Q: The target is heat shock protein HslJ from Escherichia coli: MKKVAAFVALSLLMAGCVSNDKIAVTPEQLQHHRFVLESVNGKPVTSDKNPPEISFGEKMMISGSMCNRFSGEGKLSNGELTAKGLAMTRMMCANPQLNELDNTISEMLKEGAQVDLTANQLTLATAKQTLTYKLADLMN

The starting minibinder is: GVVVEIYDKDGNLVYTQEFDKNDYKITFDEDTNEVTLYKLDGSPLKDLSLEDILGLPSDANAIVFADAEKVDDKYIVKIGDYTIVLYDNN

Computed backbone of the complex, before any changes:
């Protein structure tokens, strides 16, 4: 049936119209923006008042949270984002998905994640994990 | 006691705090090169004030620092322009 194909095609058109074909995302495109996590491997994230987030500041300093807050020096090279010297608080959240995501983000930033940026969406991806964030209204 | 020092890019000491070793502990994981700062009773780190420098809240139970280097009796972590030094000062 063609309804599923039409829905998928419409979603791709909305997401895929950005002109960054074959050009790596730059620090200037990320800096001073805040992104809120929407999905992990295509599955929506359940959150309360404080959804997971990531933002980038001066010199690509990374700050963000899943269950815990983290901070570190980001490096963006050839579309790959890494973080060095990542500091993270340690506490236990009632939502076990958030506790797992602390490990996920730490591992992704240590190994290096491919970055894709459209008008409203930031994607961080490795071979094992894909995090999809939405651009938020607030600035860092 | 347990000491936290932070230096800026020019080597200036911009943060220092010493904690009673009966209250605070640091541990180092040689397999992961992670240093953990925590209170022995498991309570929040409310006495530690790193929010202005690192953006980390003081209400957590511990802080883990990745990519630490052990130099003698000290653990050194670099985050951006800052150098964090953690050690137990007898």
């Amino acid at each position: 049936m063609k309804k599923v194909a039409a829905f998928v095609a419409l979603s791709l058109l909305m997401a895929g119209c950005v002109s960054n074909d074959k050009i790596a995302v730059t620090p200037e495109q990320l800096q001073h923006h805040r992104f809120v996590l929407e999905s992990v491997n295509g599955k929506p994230v359940t959150s309360d008042k404080n959804p997971p987030e990531i933002s980038f500041g001066e010199k690509m300093m990374i700050s963000g949270s899943m269950c815990n807050r983290f901070s570190g020096e980001g490096k963006l090279s050839n579309g790959e984002l890494t973080a060095k010297g990542l500091a993270m608080t340690r506490m236990m959240c009632a939502n076990p998905q958030l506790n797992e995501l602390d490990n996920t983000i730490s591992e992704m930033l240590k190994e290096g994640a491919q970055v894709d940026l459209t008008a409203n969406q930031l994607t961080l991806a490795t071979a094992k994990q894909t995090l999809t964030y939405k651009l938020a209204d607030l600035m860092n | 006691g347990v000491v936290v020092e932070i230096y800026d890019k020019d080597g200036n000491l911009v943060y220092t705090q010493e904690f009673d070793k009966n209250d605070y502990k640091i541990t180092f994981d040689e397999d992961t090169n992670e240093v953990t700062l925590y209170k022995l009773d498991g309570s929040p780190l409310k006495d530690l004030s790193l929010e202005d420098i690192l953006g980390l809240p003081s209400d957590a139970n511990a802080i883990v620092f990745a990519d630490a280097e052990k130099v003698d009796d000290k653990y050194i972590v670099k985050i951006g322009d800052y150098t964090i030094v953690l050690y137990d000062n007898n």

A: All structures and binding effects here are computed rather than measured, and may be mistaken.

Q: Binder Val64 pairs backbones with target Met88 and rests against Arg90. Could mutating valine 64 to threonine give a tighter hold?

A: No, the predicted hold stays similar, so the starting sequence remains the working design. Thr64 keeps the pairing but trades packing against target Arg90 for a hydrogen bond, perhaps an even exchange.

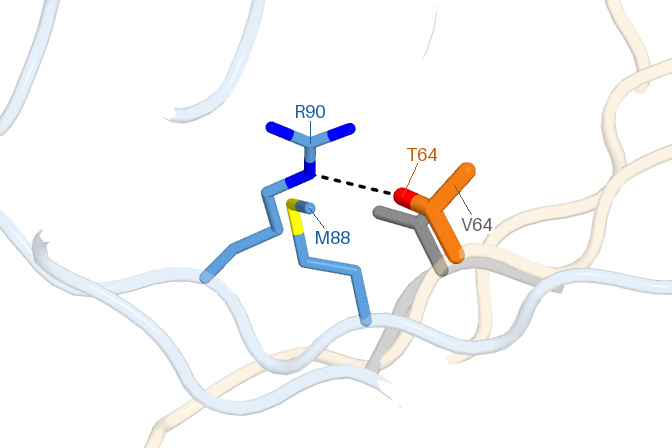
Valine 64 to threonine beside target Met88 and Arg90, with the old side chain gray, the new one orange and target residues blue. The close-ups each come from a single predicted structure, whose polar contacts are dashed; the description keeps to bonds found in a majority of the models.

Q: Binder Ala60, in a loop, touches target Thr89. Would alanine 60 to leucine make a stronger or weaker binder?

A: Far weaker, by prediction. The variant has no reliable placement on the target, which may mean this loop has little room for a bulky side chain.

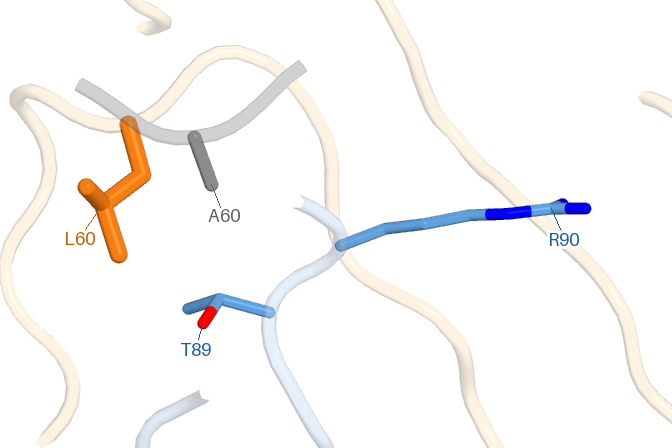
Alanine 60 to leucine near target Thr89 and Arg90.

Q: Binder Ala62 and Val64 pair with the target backbone and lean on Arg90, while binder Ile79 covers target Gly72 and Gly85. Should we expect improvement from alanine 62 to glutamine, valine 64 to tyrosine and isoleucine 79 to threonine?

A: No, expect a decline. Tyr64 stays paired and Thr79 finds new hydrogen bonds, but the binder shifts. Gln62 loses the backbone bond to target Arg90, and binder Leu56 loses much of its packing. Those losses probably outweigh the gains, though no single mutation can be blamed.

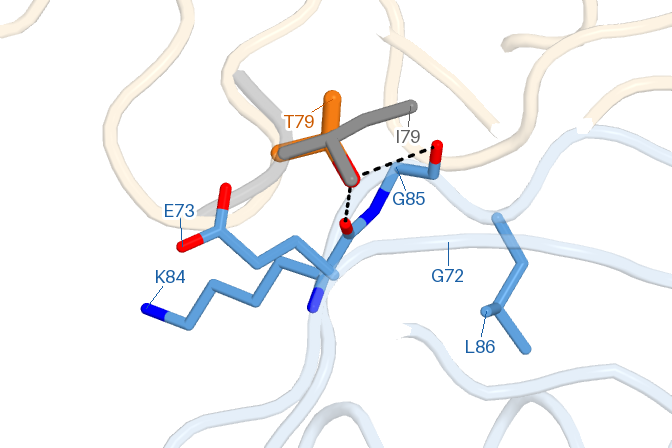
Isoleucine 79 to threonine near target Gly72, Lys84 and Gly85, with the old binder overlaid on the new pose.

Q: Binder Ala66 sits against target Leu86 and pairs with its backbone. Which better describes the alanine 66 to valine variant, stronger or weaker than the working design?

A: Weaker, in the prediction. No dependable binding arrangement emerges, so there are no contacts to explain why.

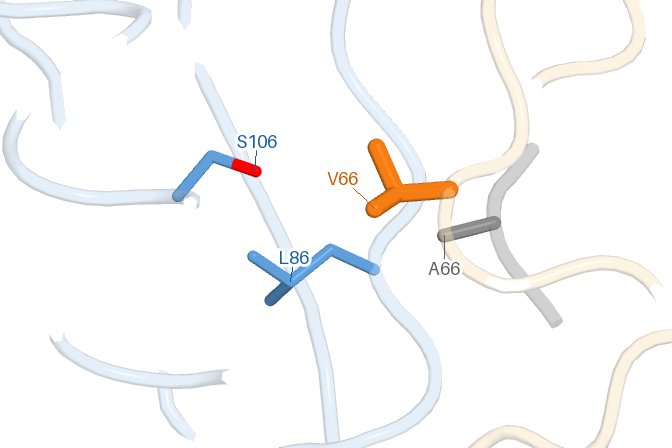
Alanine 66 to valine near target Leu86 and Ser106.

Q: Besides that Ala66 contact, binder Asn61 and Asp67 hydrogen-bond to the target backbone at Arg90 and Gly85, respectively. Could asparagine 61 to serine, alanine 66 to isoleucine and aspartate 67 to asparagine tighten the hold?

A: Yes, a tighter hold is predicted, and this becomes the working design. Ile66 keeps the pairing and reaches both target Leu86 and Met88. Asn67 lies against target Lys84 and bonds to its backbone, while Ser61 only grazes Arg90. Broader hydrophobic contact plausibly helps, but the three effects cannot be separated.

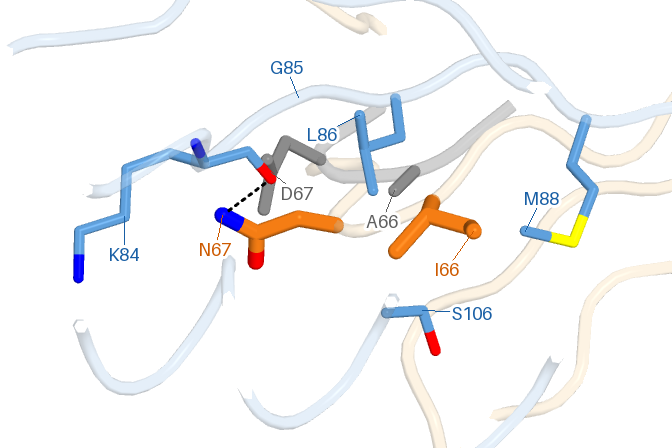
Alanine 66 to isoleucine and aspartate 67 to asparagine near target Lys84, Leu86 and Met88.

Q: Binder Pro57 touches target Arg69 and Thr89, Asn67 holds target Lys84, and Ile79 lies along target Gly85 to Ala87. Would proline 57 to tyrosine, asparagine 67 to tyrosine and isoleucine 79 to tryptophan leave the binder stronger or weaker?

A: Weaker, as modelled. Tyr67 reaches target Ser106 and Lys110, and Trp79 reaches target Met61 and Glu73, but Tyr57 has no lasting partner. Binder Ala62 also loses its backbone bond, suggesting that the rings find room at the expense of strand pairing.

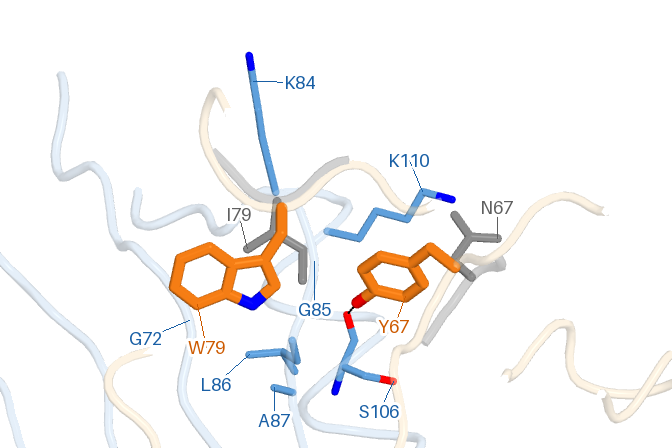
Isoleucine 79 to tryptophan and asparagine 67 to tyrosine near target Gly72, Ser106 and Lys110, with the old binder overlaid on the new pose.

Q: Binder Leu56 nestles among target Arg69, Phe70, Ala87 and Thr89. Binder Ile79 also meets Ala87, while Thr36 has no regular contact. Should threonine 36 to glutamate, leucine 56 to tryptophan and isoleucine 79 to threonine improve the binder?

A: No, expect a steep decline, with no trustworthy pose. Enlarging one hydrophobic contact while making another smaller and polar may spoil the fit, though the cause is not isolated.

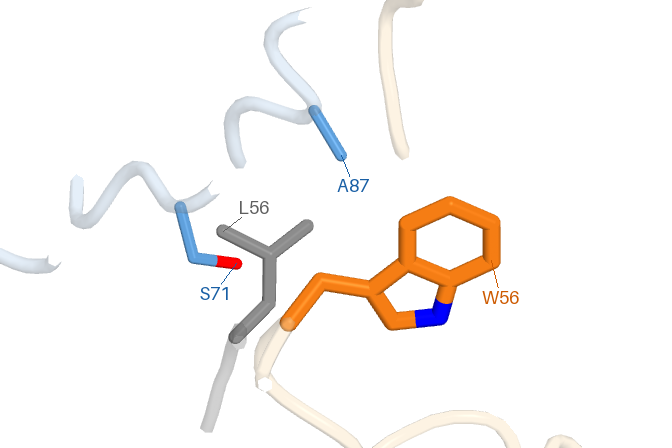
Leucine 56 to tryptophan near target Ser71 and Ala87, with the old binder overlaid on the new pose.

Q: Binder Gln17, on the second strand, makes no consistent contact with the target. Is the glutamine 17 to lysine variant better described as stronger or weaker?

A: Slightly stronger in the prediction, and it is carried forward. Lys17 has no steady partner either. A hydrogen bond appears between binder Thr36 and target Arg90, but the contacts do not show how the mutation would cause that.

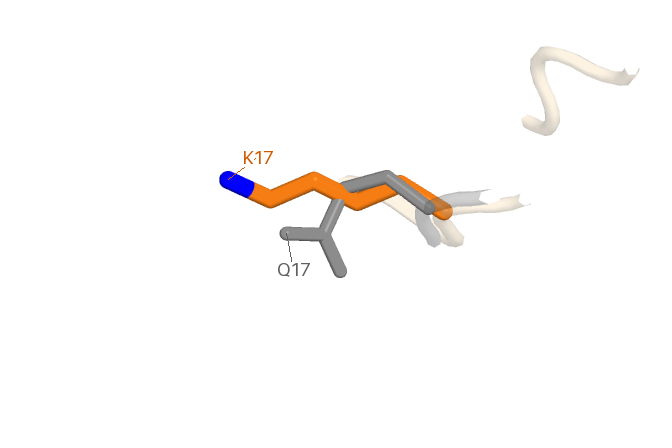
Glutamine 17 to lysine, with no target residue close enough to draw.

Q: In one binder loop, Leu54 bonds through its backbone to target Ser71 and touches Ala87, Pro57 meets target Arg69, and Ser58 has no stable contact. Could leucine 54 to methionine, proline 57 to tyrosine and serine 58 to isoleucine give a tighter hold?

A: Yes, the computed hold is tighter, and all three join the working design. Met54 keeps the bond and now presses against target Ser71, Tyr57 lies against Arg69, and Ile58 brushes Thr89. Binder Ala60 gains target Met91, and binder Asp81 no longer sits close to target Glu73. A snugger loop and less repulsion between negative charges may both contribute.

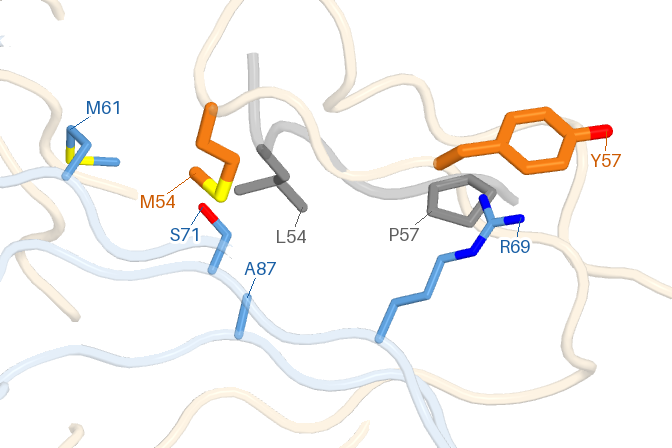
Leucine 54 to methionine and proline 57 to tyrosine near target Arg69, Ser71 and Ala87.

Q: Binder Val64, still paired with target Met88, now rests against both Met88 and Arg90. Would you call the result of valine 64 to tyrosine stronger or weaker?

A: Neither; predicted binding is comparable, and valine stays. Tyr64 keeps the same partners, so the ring seems to fit without adding much.

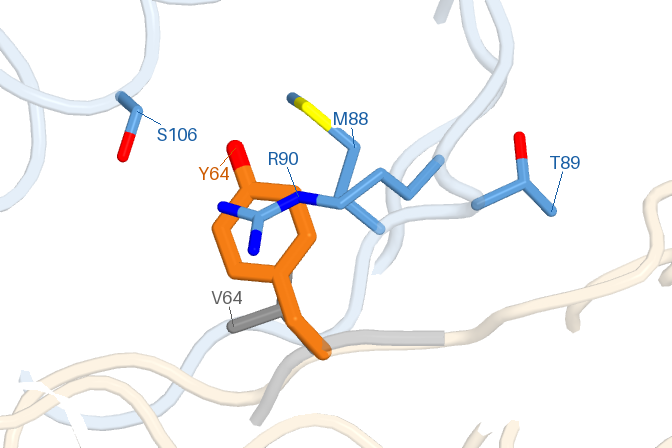
Valine 64 to tyrosine near target Met88, Thr89 and Arg90.

Q: Binder Asn67 leans on target Lys84. If we introduce asparagine 67 to aspartate, should we expect improvement?

A: No, expect a decline. Asp67 gains a salt bridge to target Lys110, but binder Tyr57 and Ala60 lose their contacts with target Arg69 and Met91, and binder Asp81 approaches target Glu73 again. A salt bridge must compete with water, and this one apparently cannot cover those costs.

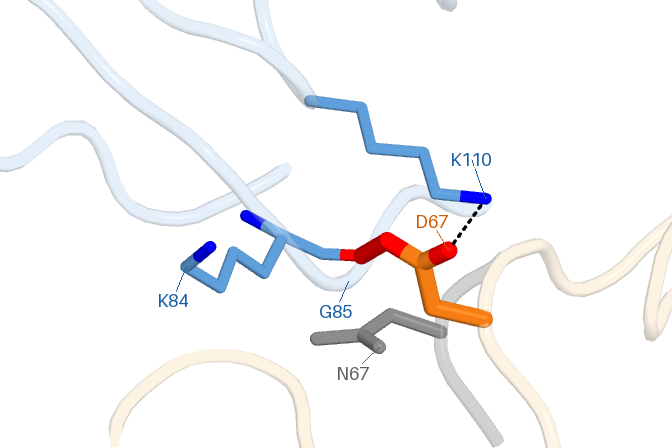
Asparagine 67 to aspartate near target Lys84, Gly85 and Lys110.

Q: Binder Met54 holds target Ser71, Ile63 skims target Ala87 to Thr89, and Val64 contacts target Met88 and Arg90. Which describes methionine 54 to tryptophan, isoleucine 63 to methionine and valine 64 to methionine together, stronger or weaker?

A: Much weaker, by prediction, with no convincing placement. Losing two beta-branched residues, which favor strands, might loosen the pairing strand, or the tryptophan might crowd the loop. This variant cannot distinguish them.

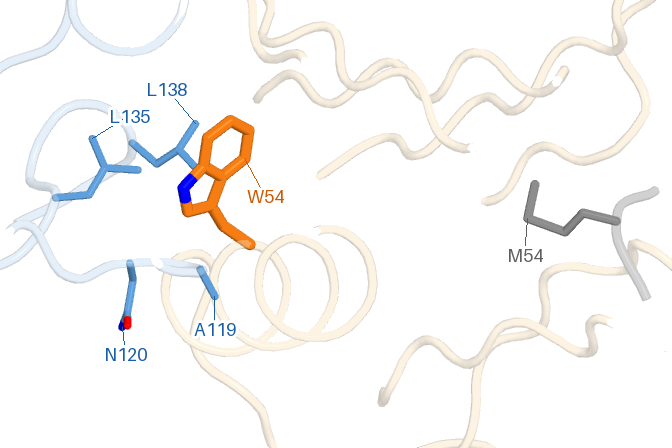
Methionine 54 to tryptophan with target Ala119, Asn120, Leu135 and Leu138, the old binder overlaid on the new pose.

Q: Binder Ser61 and Lys78 lightly touch target Arg90 and Gly85, respectively, and Asn67 rests on target Lys84. Could serine 61 to proline, asparagine 67 to aspartate and lysine 78 to asparagine tighten the hold?

A: No, the modelled hold is similar, and the working design stands. Pro61 and Asn78 remain peripheral, while Asp67 bridges to target Lys110 and bonds to the Gly85 backbone. Binder Tyr57 and Ala60 keep their contacts, which may explain why this fares better than aspartate alone.

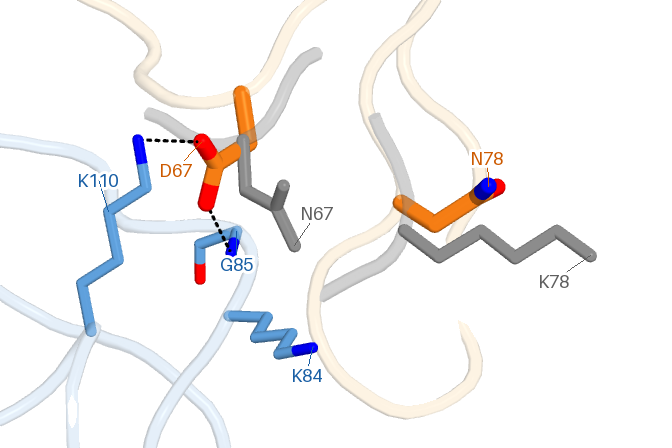
Asparagine 67 to aspartate and lysine 78 to asparagine near target Lys84, Gly85 and Lys110.

Q: Binder Val64 still sits against target Met88 and Arg90. In the present working design, would valine 64 to threonine make a stronger or weaker binder?

A: Stronger, the prediction says, and the mutation is kept. Thr64 stays paired with target Met88 and hydrogen-bonds to Arg90, this time without giving up its packing there. Threonine offers a hydroxyl on a valine-like shape, and the intervening mutations may let it use both.

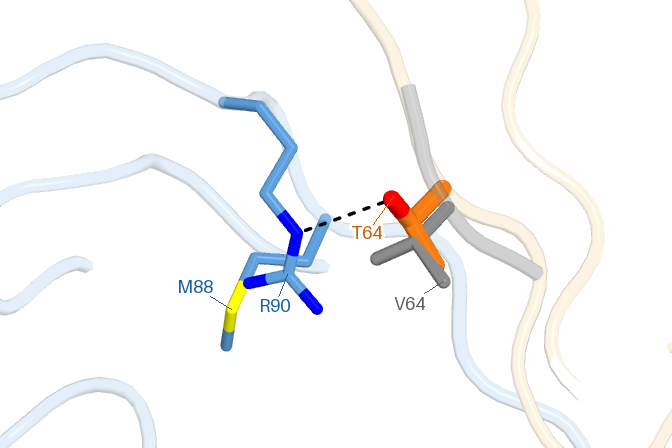
Valine 64 to threonine beside target Met88 and Arg90.

Q: Binder Ala62 touches and pairs with target Arg90, while binder Thr16 and Lys46 lack steady contacts. Should threonine 16 to isoleucine, lysine 46 to serine and alanine 62 to valine improve things?

A: No, a decline is expected. The mutated positions engage the target as before, but binder Tyr57 loses target Arg69, Ala60 moves from target Met91 to Thr89, and Asn67 loses its bond to target Lys84. Extra bulk at 62 could nudge the interface, though the other mutations may matter too.

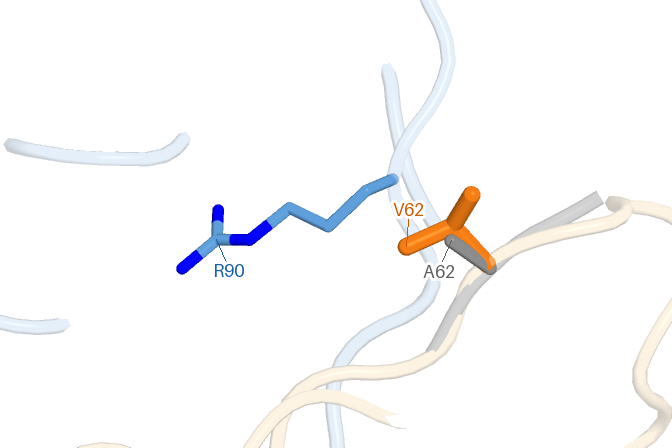
Alanine 62 to valine beside target Arg90.

Q: Binder Leu56 contacts target Arg69 to Ser71 and Ala87, Thr64 holds target Met88 and Arg90, and Glu51 has no regular partner. Is a variant with glutamate 51 to aspartate, leucine 56 to isoleucine and threonine 64 to serine stronger or weaker?

A: Weaker, as computed. Ile56 and Ser64 keep the same partners and Asp51 still has none, yet binder Tyr57, Ala60 and Ile79 each lose a contact. Even conservative changes of shape seem able to disturb packing nearby.

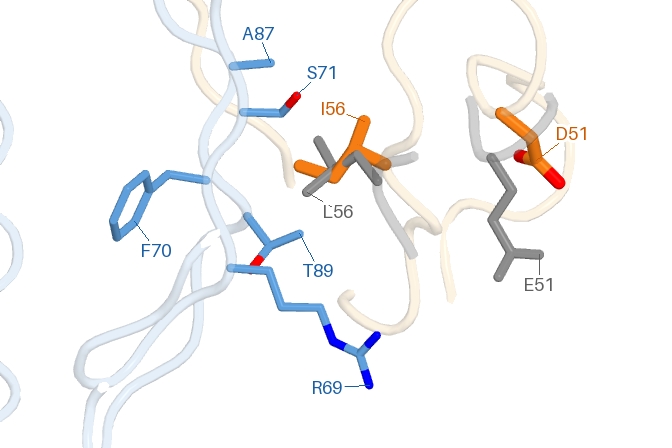
Leucine 56 to isoleucine and glutamate 51 to aspartate with target Arg69, Phe70, Ser71 and Ala87.

Q: Binder Ala60 touches target Met91, Ala62 pairs with target Arg90, and Ile79 covers target Gly72 and Gly85 to Ala87. Could alanine 60 to phenylalanine, alanine 62 to glutamate and isoleucine 79 to phenylalanine give a tighter hold?

A: No, a far looser hold is predicted, and the binder's position becomes uncertain. All three enlarge side chains already touching the target, so crowding is a reasonable guess.

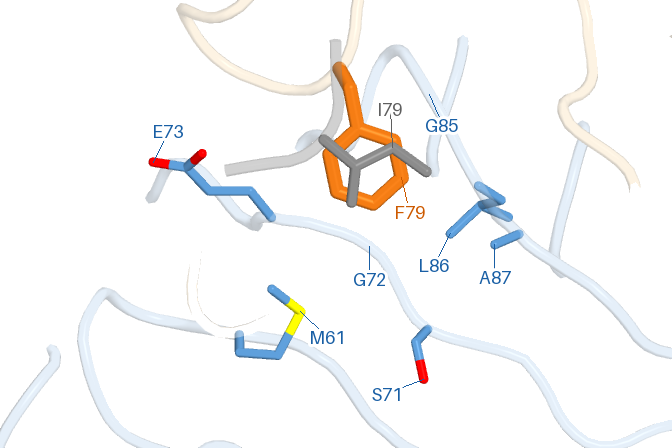
Isoleucine 79 to phenylalanine near target Gly72, Gly85, Leu86 and Ala87.

Q: With binder Ala60 against target Met91, would alanine 60 to valine alone give a stronger or weaker binder?

A: Weaker, according to the prediction. Val60 touches both target Thr89 and Met91, but binder Asn67 lets go of target Lys84, and binder Asp81 nears target Glu73. As with leucine here, the larger side chain may keep the binder from seating well.

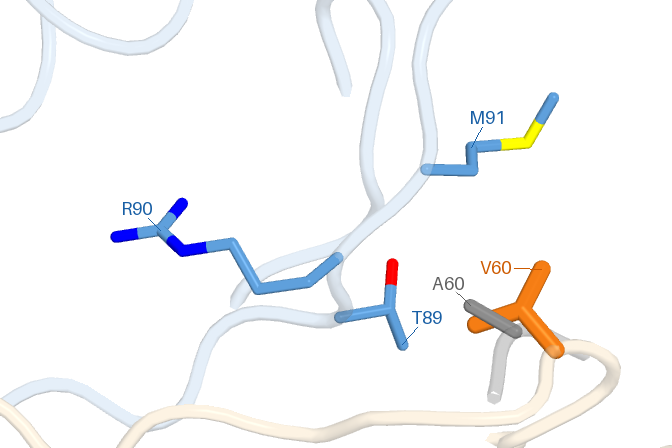
Alanine 60 to valine near target Thr89, Arg90 and Met91.

Q: Which design comes out best overall?

A: The working design carrying Lys17, Met54, Tyr57, Ile58, Ser61, Thr64, Ile66 and Asn67. It is predicted to bind far better than the start, with a confidently modelled interface.

Its sequence is: GVVVEIYDKDGNLVYTKEFDKNDYKITFDEDTNEVTLYKLDGSPLKDLSLEDIMGLYIDASAITFINAEKVDDKYIVKIGDYTIVLYDNN

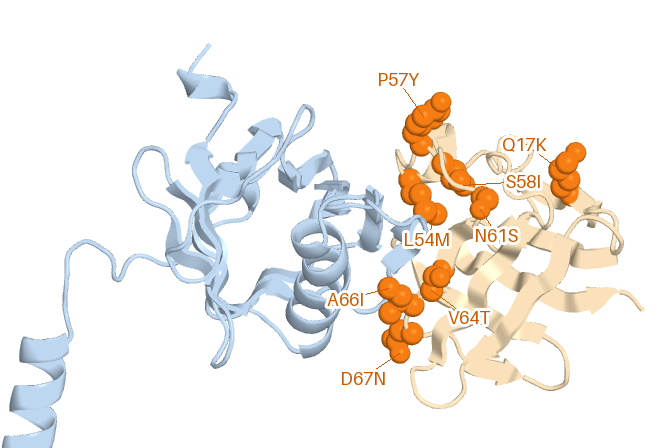
The whole final complex, with the target pale blue, the binder pale orange and side chains that differ from the start as orange spheres.

Q: What does this target want from a binder?

A: The predictions favor a strand that pairs backbones with the target, joining binder positions 62, 64 and 66 to target Arg90, Met88 and Leu86. The preferred side chains are a small alanine at 62, a threonine at 64 that both touches and hydrogen-bonds to Arg90, and a hydrophobic isoleucine at 66. That isoleucine arrives with other mutations, and valine alone fares worse than alanine, so hydrophobicity is not the whole story.

Around the strand, they favor medium aliphatic side chains, with binder Leu56 against target Phe70 and Ala87, and Ile79 over target Gly72 and Gly85, where the absence of side chains allows a close approach. Binder Met54 and Tyr57, supported only as part of a group, cover target Ser71 and Arg69. Neutral Asn67 suits the target backbone at Lys84, and binder Glu34, Asp59 and Asp81 form salt bridges with target Arg90, Arg69 and Lys59, respectively.

The predictions argue against enlarging binder Ala60 and, less certainly because those mutations come in groups, against enlarging Ala62 or replacing Leu56 or Ile79. They also suggest keeping binder Asp81 away from target Glu73, and avoiding new contacts that cost strand pairing or loop packing.